The site on the YCII-related domain-containing protein from Actinomycetes posed a mixed chemical problem. Helices presented small alanines beside two large aromatic side chains, a surface that favors greasy contact. Around it stood several acids and an arginine, whose charges are costly to bury without a partner. A binder therefore had to cover the greasy part closely while answering the charges at its rim. The binder here was a nanobody, a single antibody domain that reaches its target mainly through three loops, CDR1 to CDR3. Every structure and every effect on binding described below was computed from models, and none has been tested at the bench.

Target sequence: MPKYLVLFNQEWVPELTDDDVEAARQRTGPLIAEMEAAGVLICAGGLDDSPAVSVDATTGTPVFTDGPYAETKEHLGGFTAIDVPDLDAARYWGGRIAVACGWPQEVRRFQ

Starting nanobody: QVQLQESGGGLVQPGGSLRLSCAASGTISKDSALGWYRQAPGKERELVASIGGTGVTDYAESVEGRFTISRDNVKNTLYLQMNSLKPEDTAMYYCRDFNSGSWGQGTQVTVSS

Modelled complex:
């Protein structure tokens, strides 16, 4: 089956209190378990606040730089990778994820 | 392979009710997400109701409060109770198993004014 990525960028998340974060966990935890039971979950994760490291090897040799790739304005915050028959199924799960999180999501198809 | 068959469609007056059924020829997993779609002539197929493996339901705004989706995992059957029907509800209705991607052949609902 095709694979889809349901993702959000850090910048799409509103300013949240610790209580808001915990409430989102209480909604998303059961949803992740449901997706596992349905056999559609590949993996999911939130990315932590640790500093990114970028690497560029377009010259043939890796060059590492602290931080996100230069002039990047939006930064990946988290994702859910899913294995589903088509875009309609991906929209269904993407919608469930968006409701559970409480912030926008983007649904993209893997190559 | 799961094969799906809808039934329960028909001709009904505005304000009437119908109950659609979707029977599976194979086993639908109790954990599958299931849905009802509809397609009116000349329009794209749209999702009208869905139900997850844990029973979480969702409805299109146009049908919320009038339609109720349910599933019976013992009978391996998906249902759509449609109340307060309107001419705008006239369409071919399809059931779907989101896990397998299977579609039924559809059942016609016609609400005559």
């Amino acid at each position: 089956m095709p694979k889809y990525l349901v993702l959000f960028n850090q910048e799409w998340v509103p300013e949240l209190t610790d209580d808001d974060v915990e409430a989102a966990r209480q909604r998303t935890g059961p949803l992740i378990a449901e997706m596992e039971a349905a056999g559609v979950l590949i993996c999911a994760g939130g990315l932590d606040d640790s500093p990114a490291v970028s690497v560029d090897a377009t010259t043939g040799t890796p060059v590492f730089t602290d931080g996100p790739y230069a002039e990047t304005k939006e930064h990946l915050g988290g994702f859910t990778a899913i294995d589903v028959p088509d875009l309609d199924a991906a929209r269904y799960w993407g919608g469930r994820i968006a409701v559970a999180c409480g912030w926008p999501q983007e649904v993209r198809r893997f190559q | 392979q799961v094969q799906l068959q809808e039934s329960g469609g028909g001709l009904v007056q505005p304000g009437g009710s119908l109950r659609l059924s979707c029977a599976a020829s194979g086993t639908i997993s109790k954990d599958s997400a299931l849905g009802w779609y509809r397609q009116a002539p000349g329009k794209e197929r749209e999702l009208v109701a869905s139900i997850g493996g844990t029973g979480v339901t969702d409805y299109a705004e146009s049908v919320e409060g009038r339609f109720t989706i349910s599933r019976d995992n013992v009978k391996n059957t998906l249902y759509l109770q449609m109340n307060s029907l309107k001419p705008e509800d006239t369409a071919m209705y399809y059931c779907r198993d989101f896990n397998s991607g299977s579609w039924g052949q559809g059942t016609q609902v016609t609400v005559s004014s």

Residues are numbered sequentially along each chain, not by an antibody scheme. In the starting model, binder D31 and A33 in CDR1 lay against target A37 and against target Y92 and W93, respectively. In CDR2, S50 touched Y92, the backbone of G53 and the side chain of T54 hydrogen-bonded to E34, and V56 rested on target R96. In CDR3, binder R96 formed a salt bridge with D86, F98 covered A89 and Y92, and N99 hydrogen-bonded to the backbone of A38. This design was the first current lead.

## Step 1: S50G + F98L

The changes removed the small polar side chain of S50, which had touched target Y92 from CDR2, and replaced the aromatic ring of F98, which had covered A89 and Y92 from CDR3. Binding to the target was what was examined for the S50G + F98L variant, and the predicted result was a gain over the current lead. G50 now only grazed Y92, while L98 kept both of its partners, perhaps because leucine is also greasy. No contact was added, so the contacts do not explain the gain. Both changes were carried forward.

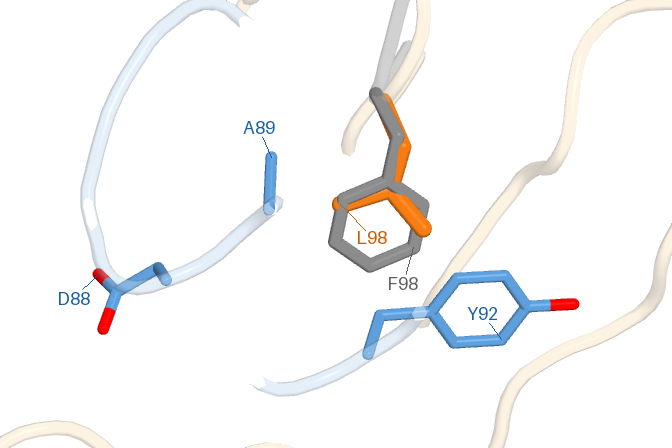
Close-up of F98L beside target D88, A89 and Y92, with the old side chain in gray, the new one in orange and the target's residues in blue. Here and below, any dashes link polar atoms that lie close in one sampled model; the text goes by what most predictions agree on, which may be fewer bonds.

## Step 2: D31E + N99M

D31 in CDR1 lay against target A37. N99 in CDR3, in the model of the current lead, made only light contact with M1, A38, V40 and P85. My guess, from the computed result, is that D31E + N99M weakened binding. E31 still rested on A37, and M99 gathered onto A38 alone. Exchanging a polar side chain for a greasy one at the edge of the site may have been unfavorable, but the pair was not separated. The current lead stayed as it was.

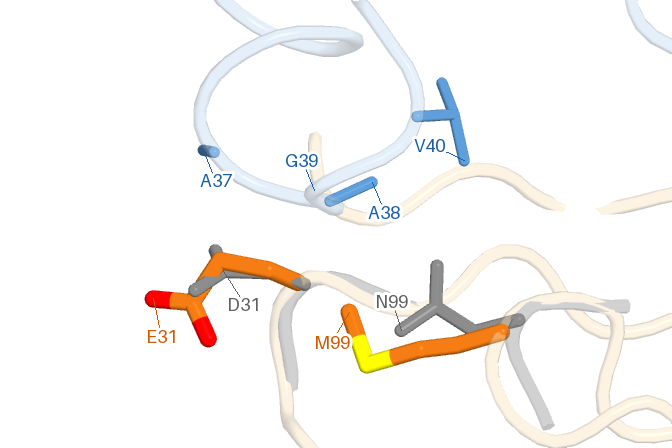
Close-up of D31E and N99M beside target A37, A38, G39 and V40.

## Step 3: I51Y + G52V

Both positions lie in CDR2. I51 brushed target Y92, and the backbone of G52 hydrogen-bonded to the same residue. As far as binding the target went, I51Y + G52V was predicted to be strongly detrimental. The model did not settle on a trustworthy arrangement, so no new contacts can be read from it. Both new side chains are larger than the old ones, and crowding is a plausible cause. The current lead was kept.

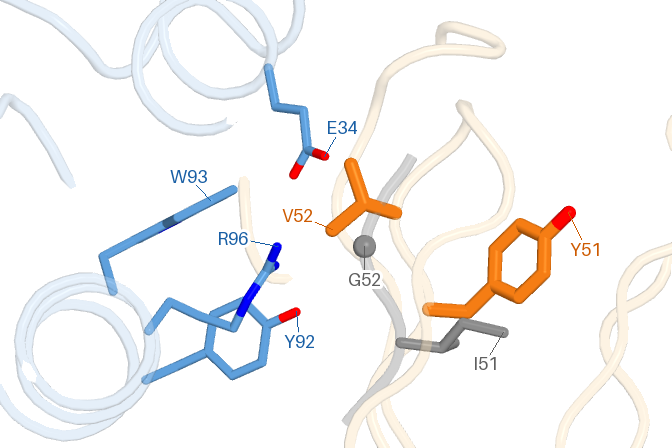
Close-up of I51Y and G52V beside target E34, Y92, W93 and R96.

## Step 4: D31N + N99M + G101S

D31 lay against target A37, N99 lightly touched M1, A38, V40 and P85, and G101 in CDR3 grazed P85. When introduced into this binder, the three changes together had no appreciable predicted effect on binding. N31 stayed on A37, M99 settled on M1 and V40, and S101 still only grazed P85, while the neighboring L98 lost its contact with A89. The new contacts of M99 may have offset that loss. The current lead did not change.

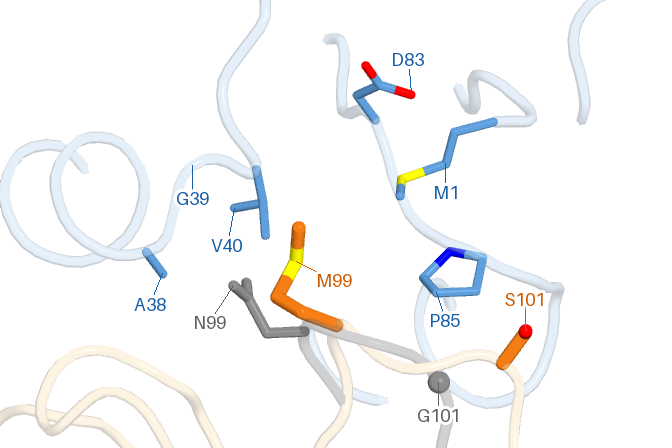
Close-up of N99M and G101S beside target M1, A38, G39, V40, D83 and P85.

## Step 5: D31N + L98T

D31 again rested on target A37, and L98 covered A89 and Y92. Binding to the target was what was examined for the D31N + L98T variant, and the predicted result was a loss relative to the current lead. N31 held A37, but T98 kept only Y92. Binder W103 gained contact with D88, while the backbone hydrogen bond from G52 to Y92 disappeared. Threonine is smaller and more polar than leucine, which probably suited this greasy patch less well. The current lead was retained.

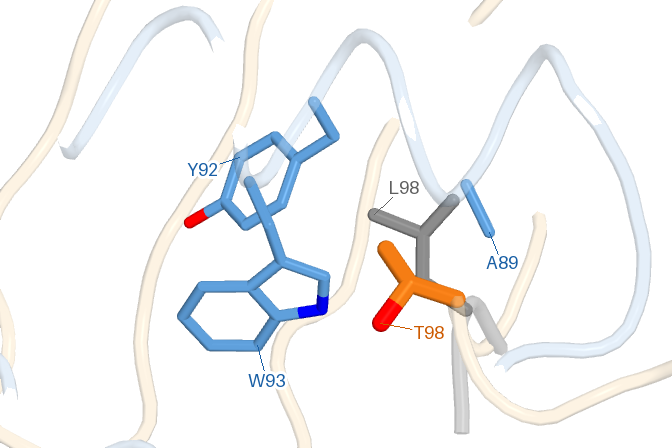
Close-up of L98T beside target A89, Y92 and W93.

## Step 6: D31I + T54S + R96M

These changes touched three loops at once. D31 lay on target A37, T54 in CDR2 hydrogen-bonded to E34 and rested against it, and binder R96 in CDR3 formed the salt bridge with D86. My guess, on the modelled evidence, is that D31I + T54S + R96M weakened binding severely. The modelled complex was too uncertain for contacts to be assigned. Methionine carries no charge and could not have replaced the salt bridge, though the other two changes may also have contributed. The current lead stood.

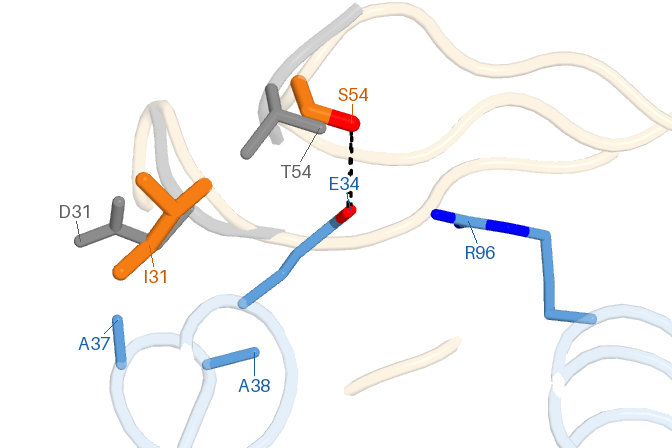
Close-up of D31I and T54S beside target E34, A37, A38 and R96.

## Step 7: D31V + N99T

D31 lay against target A37, and N99 made its light contacts with M1, A38, V40 and P85. As far as binding the target went, D31V + N99T was predicted to be neutral. V31 covered A38 as well as A37, and T99 kept the same light contacts as N99. The greasy side chain of valine suits alanines, and this may have made up for the lost charge. The current lead was unchanged.

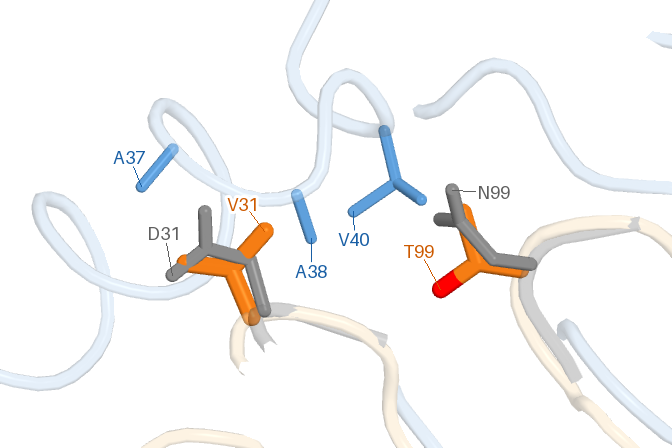
Close-up of D31V and N99T beside target A37, A38 and V40.

## Step 8: A33L + T54H

A33 in CDR1 sat against target Y92 and W93, and T54 both hydrogen-bonded to E34 and rested on it. When introduced into this binder, A33L + T54H was predicted to impair binding greatly. L33 reached A89 and Y92 but left W93. H54 kept both interactions with E34, yet the backbone hydrogen bond from G53 to E34 was lost. L98 exchanged Y92 for D88, and Y37 gained a hydrogen bond to D88. The larger leucine may have pushed its neighbors out of place. The current lead was kept.

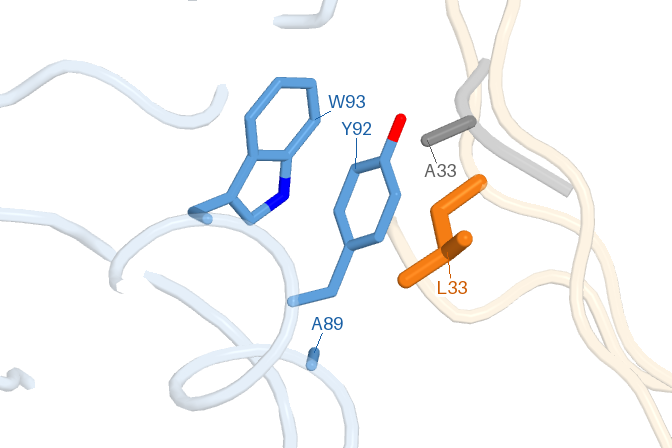
Close-up of A33L beside target A89, Y92 and W93.

## Step 9: G53S + R96K + G101P

The backbone of G53 hydrogen-bonded to target E34, binder R96 held the salt bridge with D86, and G101 only grazed P85. Binding to the target was what was examined for the G53S + R96K + G101P variant, and the predicted result was a gain over the current lead. S53 kept the backbone hydrogen bond and K96 kept the salt bridge. P101 now lay firmly against P85, and W103 gained contact with D88. The greasy surface of proline probably suited P85, although the three changes were not separated. All three were carried forward.

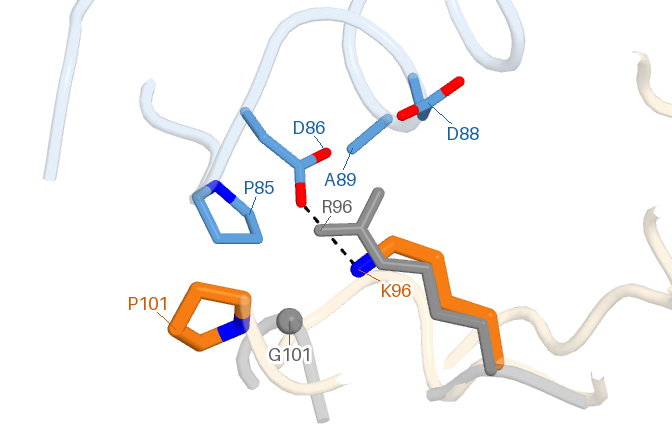
Close-up of R96K and G101P beside target P85, D86, D88 and A89.

## Step 10: D31T + P101N

D31 rested on target A37, and the newly acquired P101 rested on P85. My guess, following the computed result, is that D31T + P101N weakened binding severely. The side chain of T31 hydrogen-bonded to the backbone of A37, and T31 also covered A37 and A38. N101, by contrast, made only slight contact with P85 and D86. Polar asparagine probably replaced proline poorly against P85, though that alone hardly explains so large a drop. The current lead kept D31 and P101.

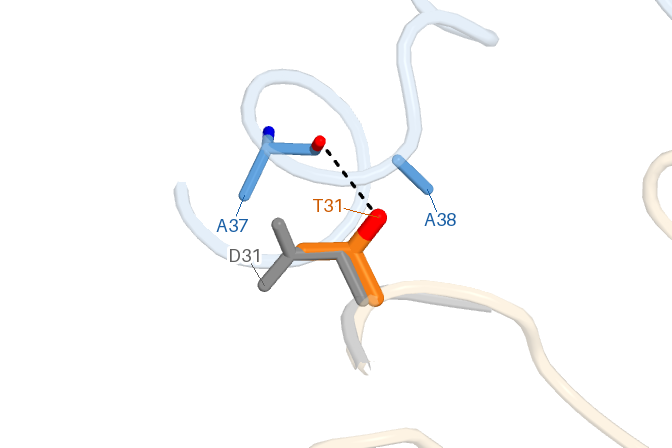
Close-up of D31T beside target A37 and A38.

## Step 11: D31M + L98V

D31 lay against target A37, and L98 covered A89 and Y92. As far as binding the target went, D31M + L98V was predicted to be strongly detrimental. M31 found no lasting partner, although V98 kept both A89 and Y92. N99 moved from the backbone of A38 to W93, T54 no longer rested on E34, and the salt bridge from K96 to D86 was lost. Losing that charge pair may have been costly, but the model does not show which change caused it. The current lead stayed in place.

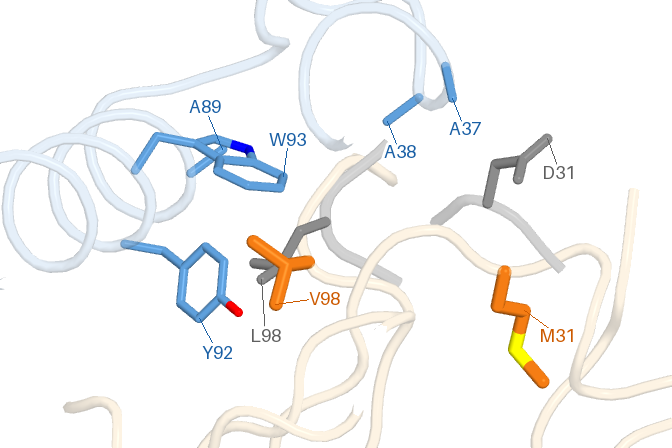
Close-up of D31M and L98V beside target A37, A38, A89, Y92 and W93.

## Step 12: K96R + N99D + P101G

K96 formed the salt bridge with target D86. The side chain of N99, in the model of this lead, hydrogen-bonded to the backbone of A38, and P101 lay against P85. When introduced into this binder, K96R + N99D + P101G was predicted to impair binding. Binder R96 preserved the salt bridge, but D99 touched A38 without the hydrogen bond, G101 merely grazed P85, and W103 lost D88. Aspartate also brought a negative charge toward a region that already held D86, a likely handicap. The current lead was retained.

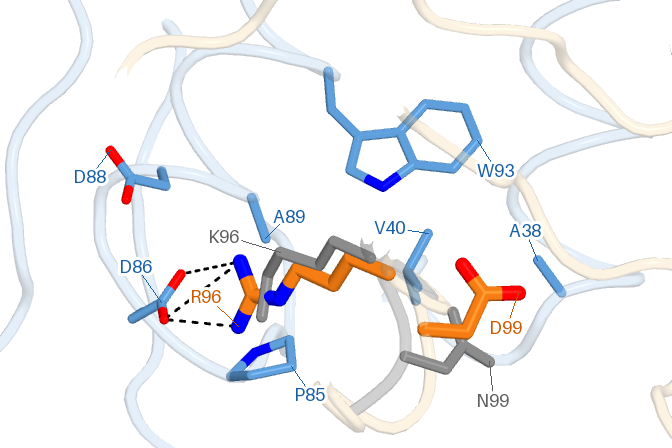
Close-up of K96R and N99D beside target A38, V40, P85, D86, D88, A89 and W93.

## Step 13: D31E + L98F

D31 lay against target A37, and L98 covered A89 and Y92. The second change returned position 98 to the phenylalanine of the starting design. Binding to the target was what was examined for the D31E + L98F variant, and the predicted result was a gain over the current lead. E31 remained on A37, while F98 covered D88 in addition to A89 and Y92. The larger aromatic side chain probably buried more surface, but the share owed to E31 is unknown. Both changes were carried forward.

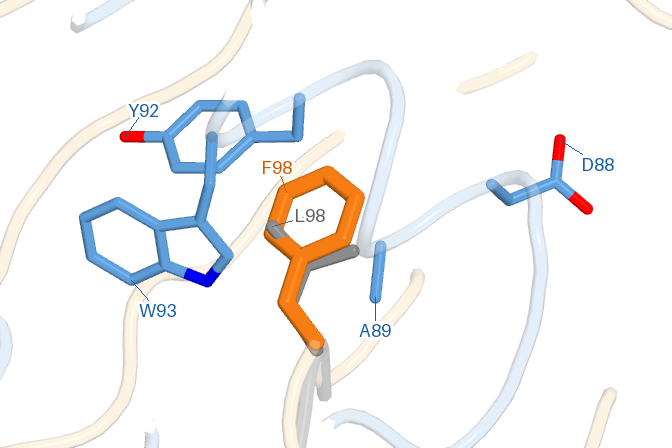
Close-up of L98F beside target D88, A89, Y92 and W93.

## Step 14: N99D + P101N

The side chain of N99 hydrogen-bonded to the backbone of target A38, and P101 rested on P85. My guess, from the modelled outcome, is that N99D + P101N weakened binding severely. D99 made only light contact with A38, V40 and P85, and N101 was similarly loose against P85 and D86. The added negative charge near D86 may have compounded the loss of two good contacts. The current lead was unaltered.

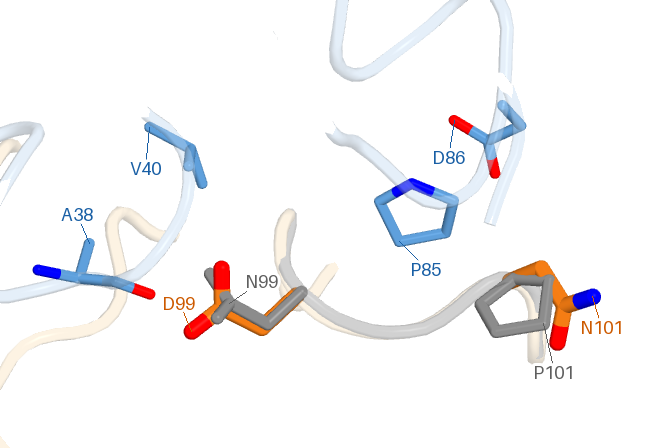
Close-up of N99D and P101N beside target A38, V40, P85 and D86.

## Step 15: E31T + S100D

E31 lay against target A37, and S100 in CDR3 lightly touched P85 and D86. As far as binding the target went, E31T + S100D was predicted to be neutral. T31 stayed on A37 and added a side-chain hydrogen bond to its backbone, while D100 kept the same light contacts as S100. The new hydrogen bond may have balanced a slight penalty from placing another acid near D86. The current lead kept E31 and S100.

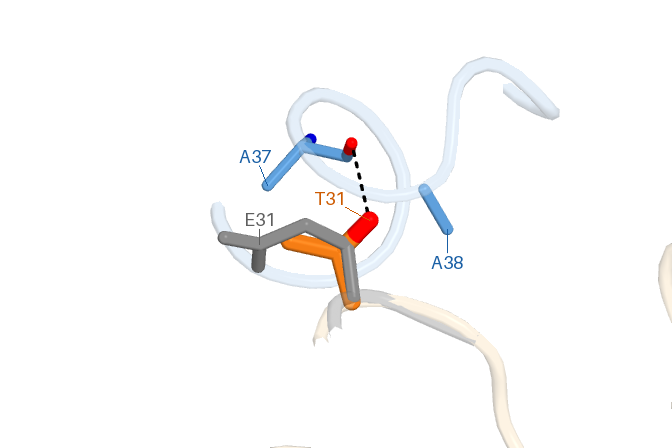
Close-up of E31T beside target A37 and A38.

## Step 16: S53H + D58N

The backbone of S53 hydrogen-bonded to target E34, and D58, also in CDR2, lightly touched Y92 and target R96. When introduced into this binder, S53H + D58N was predicted to impair binding greatly. The whole binder shifted on the target, and neither H53 nor N58 kept a lasting contact. Histidine is much bulkier than serine and may have forced the shift, but the loss of negative charge at position 58 cannot be excluded. The current lead was kept.

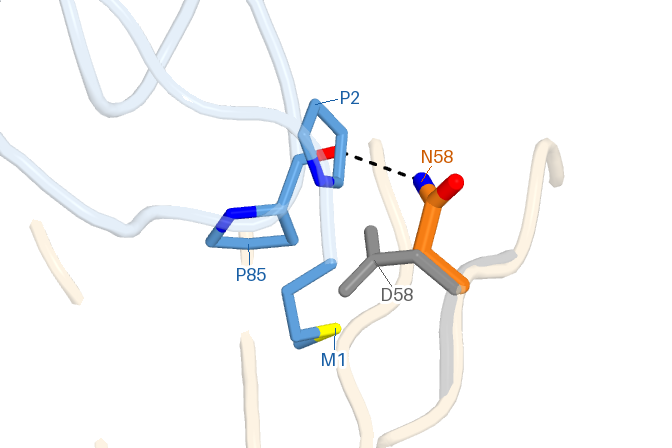
Close-up of D58N beside target M1, P2 and P85, with the old binder laid onto the new pose.

## Step 17: K96Y + S100Y

K96 held the salt bridge with target D86, and S100 lightly touched P85 and D86. Binding to the target was what was examined for the K96Y + S100Y variant, and the predicted result was a loss relative to the current lead. Y96 hydrogen-bonded to D86 and lay against D88, and Y37 gained a hydrogen bond to D88, but Y100 found no steady partner. Uncharged tyrosine probably could not repay the loss of a positive charge beside these acids. The current lead stood.

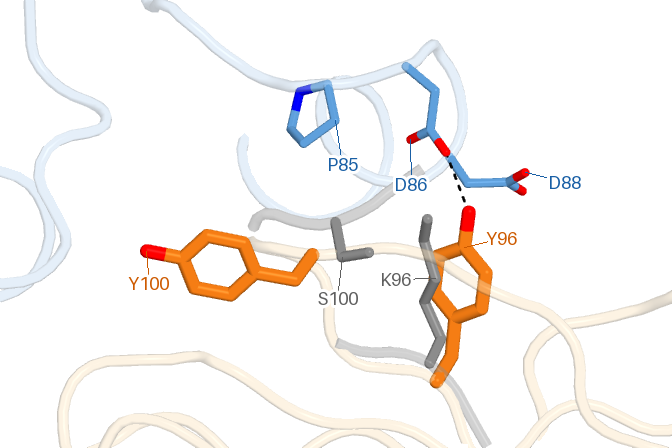
Close-up of K96Y and S100Y beside target P85, D86 and D88.

## Step 18: G50H + T54P

G50 grazed target Y92, and T54 hydrogen-bonded to E34 while resting on it. My guess, given the computed result, is that G50H + T54P weakened binding severely. H50 gained firm contact with Y92, and P54 still touched E34 but without the hydrogen bond. V56 also lost its contact with target R96. The side chain of proline has no hydrogen-bonding group, which may account for part of the loss. The current lead did not change.

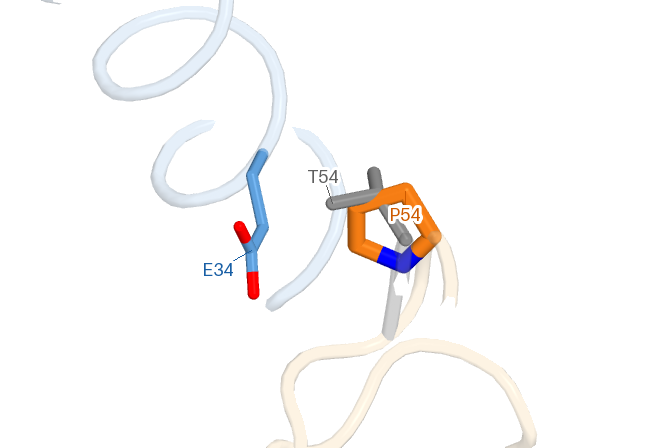
Close-up of T54P beside target E34.

## Step 19: D58E + S100N

D58 lightly touched target Y92 and R96, and S100 did the same with P85 and D86. As far as binding the target went, D58E + S100N was predicted to be neutral. E58 reached G95 as well as Y92 and R96, and N100 kept the old contacts, all of them light. Glutamate preserved the negative charge of aspartate, which fits the small effect. The current lead was therefore still the design from step 13.

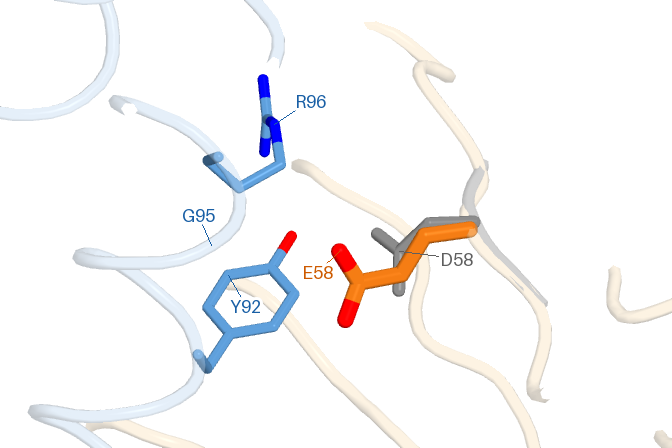
Close-up of D58E beside target Y92, G95 and R96.

## The best design and what the site favored

The step 13 design was the overall best, and its predicted binding was far better than that of the starting nanobody. It differed from the start by D31E, S50G, G53S, R96K and G101P.

Final nanobody: QVQLQESGGGLVQPGGSLRLSCAASGTISKESALGWYRQAPGKERELVAGIGSTGVTDYAESVEGRFTISRDNVKNTLYLQMNSLKPEDTAMYYCKDFNSPSWGQGTQVTVSS

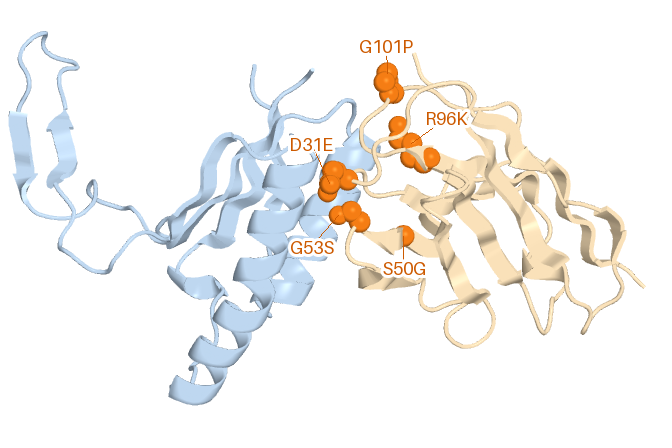
The whole final complex, with the target in pale blue, the binder in pale orange and the side chains that differ from the start as orange spheres.

The predictions favored a greasy center with charge matched at its rim. At position 98, a large greasy side chain suited target A89 and Y92. Phenylalanine also reached D88, and the variants with threonine or valine fared worse, though each carried a second change. At position 96, a positive charge opposite D86 was the consistent feature of the leads. Lysine and arginine both kept the salt bridge, whereas the variants with methionine or tyrosine lost ground.

Proline at 101 appeared valuable against P85, since every variant that replaced it with asparagine or glycine was predicted to be worse, always alongside another change. At 99, asparagine could hydrogen-bond to the backbone of A38. Threonine was tolerated there in one pairing and methionine gave mixed results, but aspartate, close to the target's acids, was best avoided.

In CDR2, T54 is best left alone: serine, histidine and proline each appeared in a strongly unfavorable combination. Position 53 should stay small and keep its backbone hydrogen bond to E34, and bulk at 51 and 52 looks risky. Glycine at 50 was part of a gain, but its own contribution was never isolated. In CDR1, small A33 suited the aromatic pair Y92 and W93.

Position 31 was more forgiving. Asparagine, valine and threonine all appeared in neutral variants, and glutamate, present in the best design, also appeared in a weaker one. Positions 58 and 100 made only light contacts, and modest polar changes there mattered little, provided that 58 kept its negative charge.